# Nanobody mutations against GlcNAc-PI de-N-acetylase

The target is GlcNAc-PI de-N-acetylase from the Terrabacteria group: MTVADLLVVVAHPDDETLHCGGLLHRTALRGGTTVTVTLTRGGAGRTLGMCTEEDLPALREQELRRATEALGVTCAEVHDLPDGGLSDHEATGTTLVLEALRRWKPHRVVAFPPNGMNGHPDHRAAHRIALAALDRYQASPDVLLVTSTIQYTEPARPGFLDPRQVEAMRLPATLRMQVGDALEAKLRAMGHYETQARSVAKILRCYPETLLTEAFHRATG

Starting nanobody, numbered sequentially along the chain: QVQLVESGGGLVQAGGSLRLSCGASGTSFIINSMGWYRQASGKQRELVASIRSSGSTDYADSVKGRFTISRDNAKNTVYLQMNSLKPEDTAVYYCKALRFIGVDIFVYWGQGTQVTVSS

Predicted complex (target, then binder):
Amino acid sequence: MTVADLLVVVAHPDDETLHCGGLLHRTALRGGTTVTVTLTRGGAGRTLGMCTEEDLPALREQELRRATEALGVTCAEVHDLPDGGLSDHEATGTTLVLEALRRWKPHRVVAFPPNGMNGHPDHRAAHRIALAALDRYQASPDVLLVTSTIQYTEPARPGFLDPRQVEAMRLPATLRMQVGDALEAKLRAMGHYETQARSVAKILRCYPETLLTEAFHRATG
Amino acid sequence: QVQLVESGGGLVQAGGSLRLSCGASGTSFIINSMGWYRQASGKQRELVASIRSSGSTDYADSVKGRFTISRDNAKNTVYLQMNSLKPEDTAVYYCKALRFIGVDIFVYWGQGTQVTVSS
């Protein structure tokens, strides 16, 4: 049995790299045990002509495995809750995360903030799932919620919080890190997500700070 | 720089007891988590017990009820009381300390101390 120094709970393959890639890699470089828990295989995403829609979940899981390996992640746990449907499966998601917490007994947990960063309903559901699991777990790991030092400006999408709600709910960044020496690994990991190239390019164009700086709100005292 | 120094290992007969200690030096800061891992010959290193600065603990199933971890936060020292020792507890026991500085997580290992339980 191994204890995780850092455990990250996310919704879709690539979330861990985009929001926590630097933190994951730096922790691994310092000899820390790192675990990711990804609740979906991202099956509702675009194929970009690389596979059928039926094959996309398996391809995205393979991309996740390559990306987390590049970051030095000790174990990448992947689940198959429906992409786009996490809010309908919060009880199951809570059980899955609670089992991971009991297995890995993490010292620090990272999760999505209440606004999901960008209002995405799956990110918001993953936040609620992680917090519900932590409440039931009753140990007291250090909990960080991902946040941003820049304003989210994307147009409203169906099911997403509108941009004013996203901004109004944005948590202050109480902890920040420069990705620095972990940047090469973060970029390599992002490169393994070939099916997500449009999303990655958009983030680089619109939110380049997420490449260079990772920000968190410390939720526990 | 944090340095971990283990003590208390040795040879003991089955059913006996040992108390391991590990002191962290080189820092005035509270260590967020401290714990013990063990590695038997030819096996992978495994968690034995860990304790957070809050006092919250975790134990491997194989040692629950026999081993007790405790810490003195003022001295940055962790202890492992090992009772009802069995030959399968024979291993090198390593102290581990974990410190958070902002978002950064720093991991420190001790050099290890041998515990040998004879039948």

Every structure and outcome here comes from computation, and nothing was measured.

## 1. F100L+D104E

Problem: In the binder's CDR3, F100 rests against target H107, R108 and D142, while D104 forms salt bridges with target R26 and R30. How does F100L+D104E fare?

Solution: It is a large predicted loss against the starting template, with no reliable pose. Losing the flat ring or lengthening the acid could be responsible.

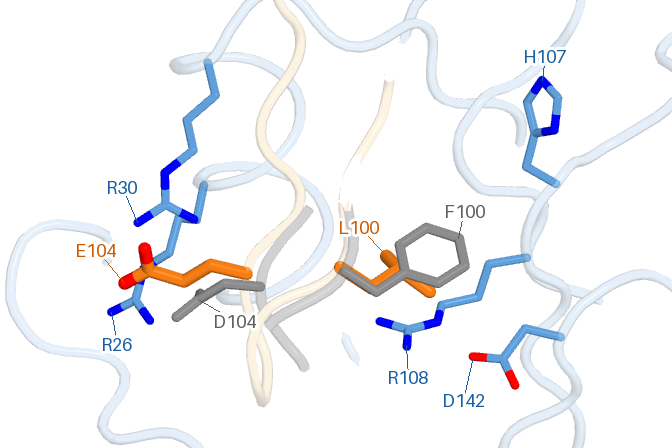
F100L+D104E overlaid on the template's pose near target R26, R30, H107, R108 and D142, with old side chains gray, new ones orange and target residues blue. In every panel, a dashed line is a polar contact in that particular model; the text goes by what most predictions agree on, which may be fewer bonds.

## 2. V103Y

Problem: Binder V103, in CDR3, nestles against target L175, R176, M177 and F216, and its backbone hydrogen-bonds to target R108. What does V103Y do?

Solution: The variant badly underperforms in silico and cannot be placed confidently. Tyrosine is probably too bulky for this largely hydrophobic site.

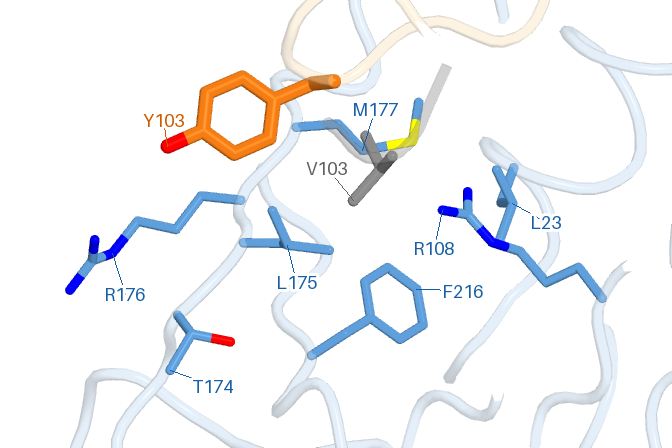
V103Y overlaid on the template's pose near target R108, L175, M177 and F216.

## 3. K96D+V103P

Problem: Binder K96, in CDR3, makes a salt bridge with target D5, and binder V103 lies against the target's strands. What follows from K96D+V103P?

Solution: The variant is far inferior by the score, with no dependable pose. Aspartate may repel target D5, and proline may distort the backbone beside target R108; their effects cannot be separated.

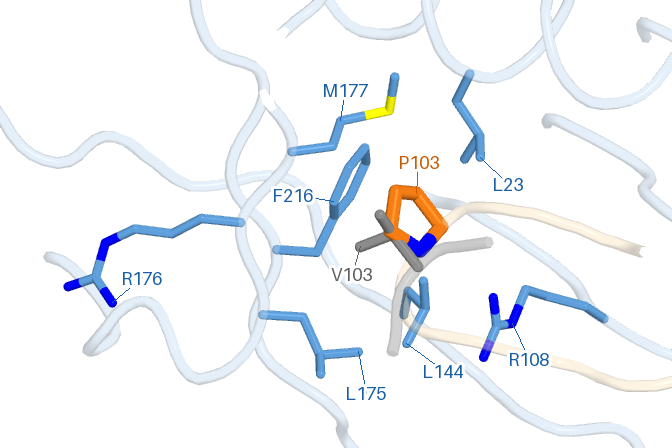
V103P overlaid on the template's pose near target R108, L175, M177 and F216.

## 4. S56W

Problem: Binder S56, in CDR2, only grazes target loop residues A139 and S140. How does S56W compare?

Solution: A large predicted gain makes it the new template. W56 packs against target Q138 and A139, and binder R52 adds a hydrogen bond to the backbone of target K105. The longer side chain probably spans a gap that serine leaves open.

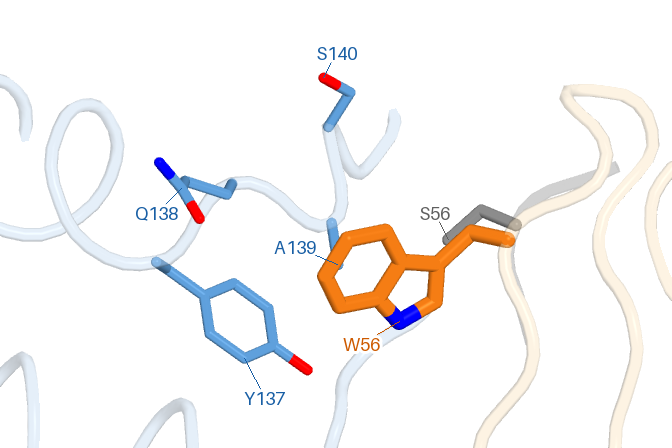
S56W beside target Y137, Q138, A139 and S140.

## 5. S33A

Problem: Binder S33, in CDR1, touches and hydrogen-bonds to target H107. What is the effect of S33A?

Solution: The variant is about level by the score, so the template stays. A33 still touches H107, suggesting that the hydroxyl is dispensable. Binder V103 picks up target L23, while binder I105 loses target D5.

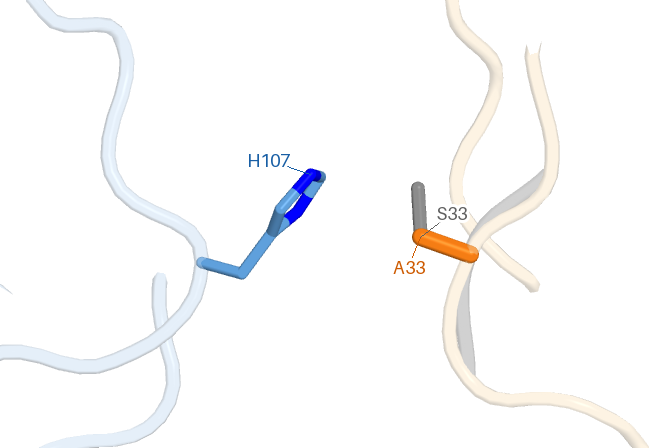
S33A beside target H107.

## 6. R52K+L98T

Problem: Binder R52, in CDR2, hydrogen-bonds to the backbone of target K105 and P106 and leans on target H107. Binder L98, in CDR3, contacts target D5 and H107. How does R52K+L98T perform?

Solution: It underperforms heavily in silico, leaving the pose uncertain. Lysine keeps the charge but lacks arginine's broad hydrogen-bonding head, and threonine offers less nonpolar surface than leucine. Either could matter.

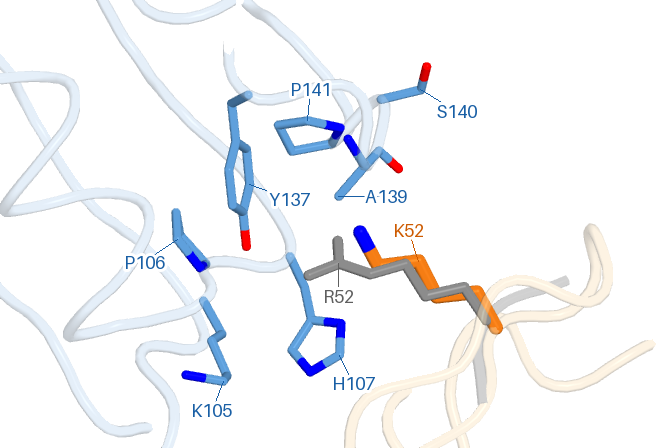
R52K overlaid on the template's pose near target K105, P106 and H107.

## 7. R52G

Problem: With binder R52 reaching the target's K105–H107 loop, what happens under R52G?

Solution: The predicted loss is large, and no convincing pose emerges. Glycine has no side chain to supply those hydrogen bonds or that packing, so arginine appears to be an anchor.

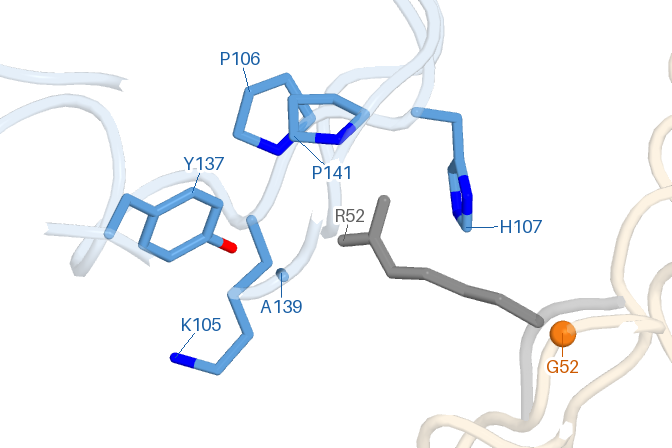
R52G overlaid on the template's pose near target K105, P106 and H107.

## 8. R52T

Problem: R52T puts a small polar residue where binder R52 bonds to the backbone of target K105 and P106. What results?

Solution: This variant is much inferior by the score and has no reliable placement. Threonine can donate a hydrogen bond but is probably too short to reach the loop.

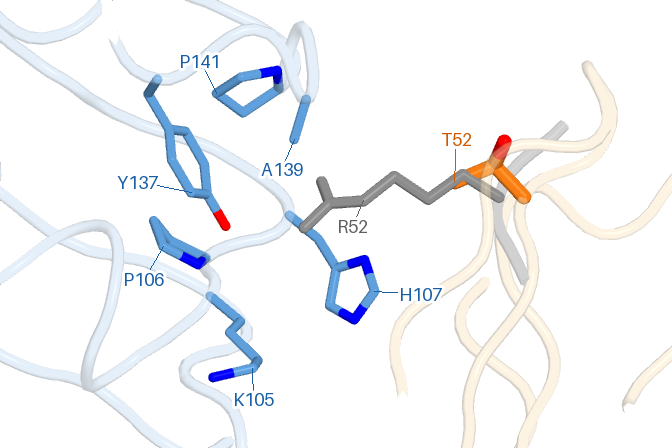
R52T overlaid on the template's pose near target K105, P106 and H107.

## 9. L98R

Problem: Binder L98 sits against target D5 and H107. What does L98R bring?

Solution: It brings a large predicted loss. R98 keeps the packing and adds a salt bridge to D5 and a hydrogen bond to H107, while binder V107 loses target G31. These contacts do not readily explain the drop, though a second cation near binder K96 might be hard to accommodate.

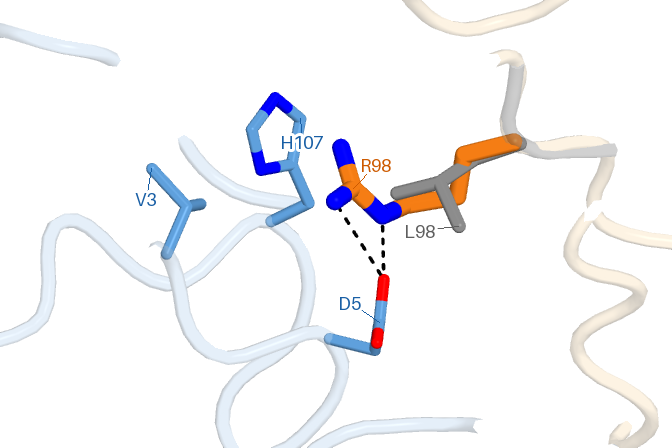
L98R beside target V3, D5 and H107.

## 10. S33A+D58V

Problem: Binder S33 hydrogen-bonds to target H107, and binder D58, in CDR2, lies against target K105. How does S33A+D58V compare with the S56W template?

Solution: It outperforms in silico and becomes the template. A33 and V58 keep packing against the same partners. Binder Y37 gains a hydrogen bond to target T2, and binder R52 now bonds to target H107 and the A139 backbone, giving up the K105 backbone. Binder W56 loses target Q138, and binder I105 loses target D5.

Since S33A alone is neutral, D58V probably drives the gain, by itself or together with A33. Valine may suit the hydrocarbon stem of target K105.

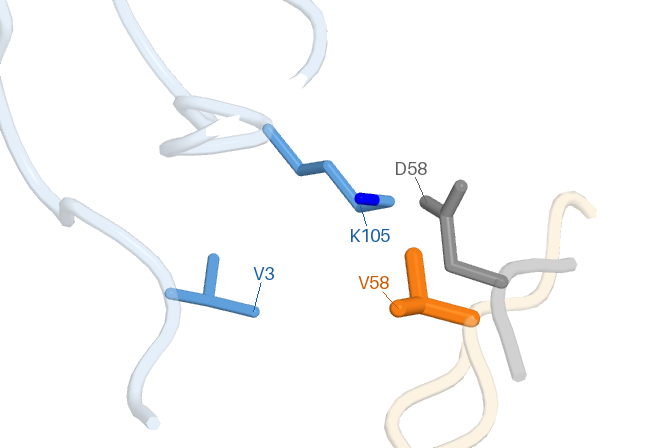
D58V beside target V3 and K105.

## 11. R52S+G102D

Problem: Binder R52 now bonds to target H107 and the backbone of target P106, A139 and S140. The backbone of binder G102, in CDR3, bonds to target R108. What comes of R52S+G102D?

Solution: By the score, the variant is far inferior. S52 has no persistent target contact, while D102 keeps the backbone bond and touches target L175. Earlier replacements make the missing arginine the likely cause, but G102D is untested alone.

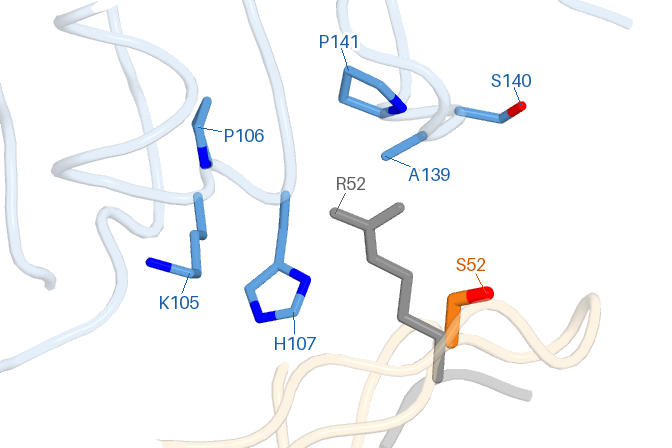
R52S beside target P106, H107, A139 and S140.

## 12. K96R

Problem: Binder K96 pairs with the acidic target D5. What does K96R change?

Solution: The result is a predicted gain, and the mutation joins the template. R96 forms the same salt bridge, so the contacts do not explain the difference. Arginine's forked tip may meet the carboxylate with better geometry.

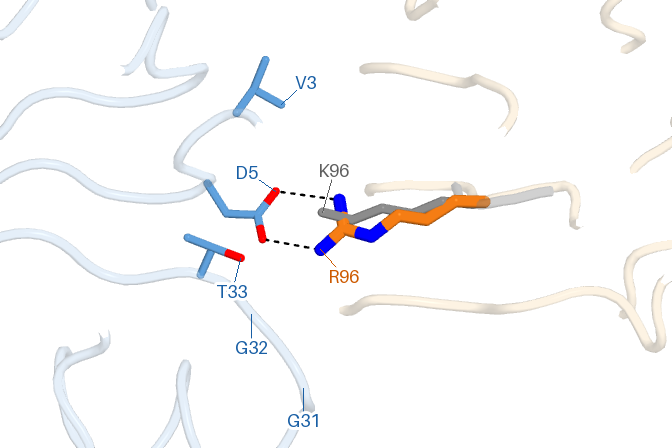
K96R beside target V3, D5, G31, G32 and T33.

## 13. L98R

Problem: Binder L98 still contacts target D5 and H107. How does L98R fare on the template carrying A33, V58 and R96?

Solution: It again underperforms sharply in silico, this time without a trustworthy pose. Poor results on both templates suggest that the site prefers a compact nonpolar residue to another long cation.

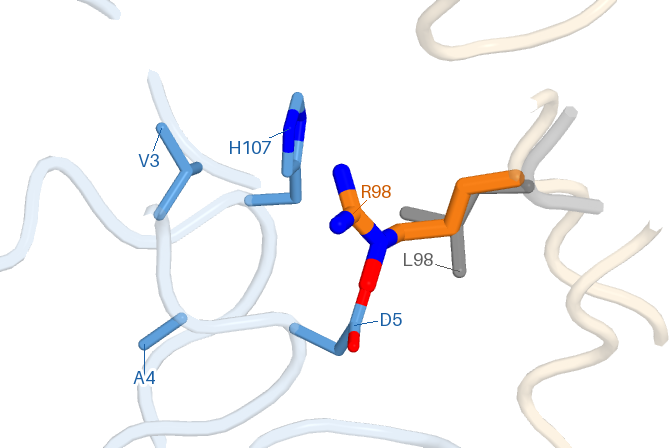
L98R beside target V3, A4, D5 and H107.

## 14. W56E

Problem: Binder W56 now rests against target K105 and A139. What does W56E do?

Solution: The prediction is essentially unchanged, and the template keeps W56. E56 touches target A139 and S140 and hydrogen-bonds to the side chain and backbone of S140. Binder I105 regains target D5, while binder R52 loses its bond to target A139. Polar contacts apparently can replace the ring's packing, so reach may matter more than aromaticity.

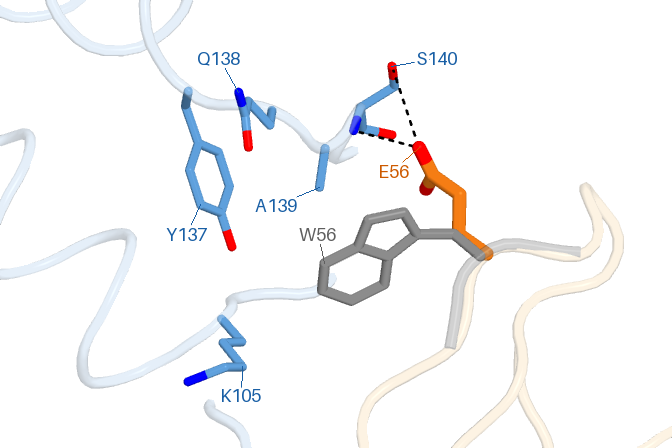
W56E beside target K105, A139 and S140.

## 15. R96A

Problem: Binder R96 holds the salt bridge to target D5. What is the outcome of R96A?

Solution: A large predicted loss follows, with no dependable pose. Alanine has neither the charge nor the length to engage D5, which suggests that this pairing helps position the binder.

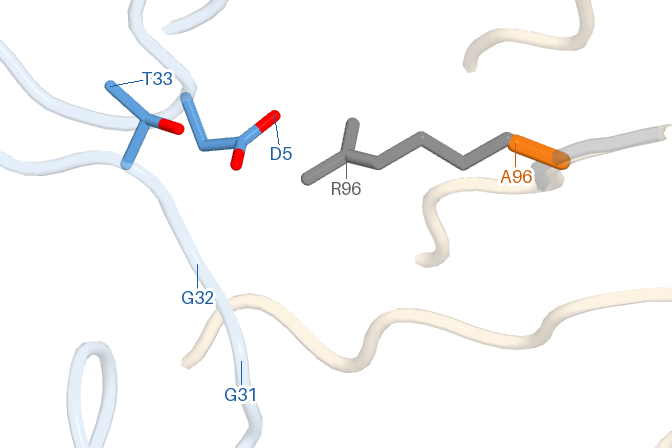
R96A overlaid on the template's pose near target D5, G31, G32 and T33.

## 16. D104L

Problem: Binder D104 forms salt bridges with R26 and R30 on a target helix. How does D104L perform?

Solution: It is far inferior by the score and cannot be positioned reliably. Leucine is similar in shape but uncharged, so it probably leaves the arginines without a partner.

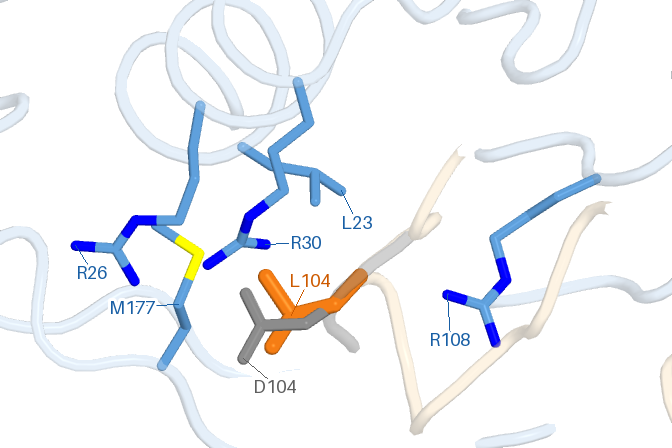
D104L overlaid on the template's pose near target R26 and R30.

## What this target wants from a binder

The best design carries S33A+S56W+D58V+K96R. It far outperforms the start in silico and has a confidently predicted interface.

Final sequence: QVQLVESGGGLVQAGGSLRLSCGASGTSFIINAMGWYRQASGKQRELVASIRSSGWTVYADSVKGRFTISRDNAKNTVYLQMNSLKPEDTAVYYCRALRFIGVDIFVYWGQGTQVTVSS

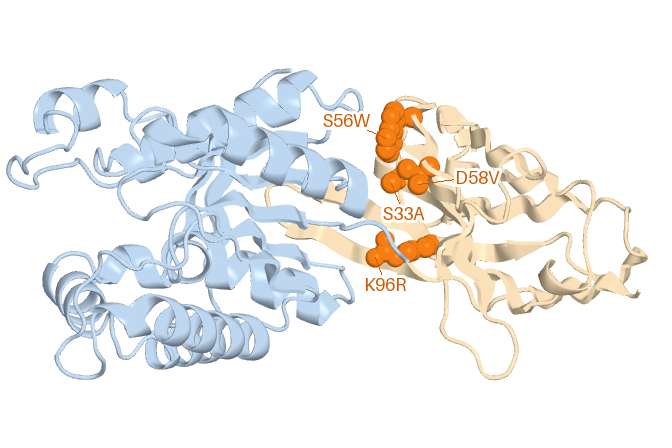
The final complex, with the target pale blue, the binder pale orange and the mutated side chains as orange spheres.

The predictions favor matched charges in the binder's CDR3: a cation at 96, preferably arginine, for target D5, and aspartate at 104 for target R26 and R30. Around them, they favor leucine at 98 and compact valine at 103, facing target L175, M177 and F216. Binder F100 and G102 also contact target R108, though neither is tested alone.

In the binder's CDR2, the predictions favor arginine at 52 to grip the target's loops at P106, H107 and A139. Position 56 does well with a side chain longer than serine, either tryptophan or glutamate, and valine appears to suit 58. In CDR1, position 33 accepts serine or alanine.

They disfavor shortening binder R52, neutralizing position 96 or 104, tyrosine at 103, and arginine at 98, even when it adds polar contacts.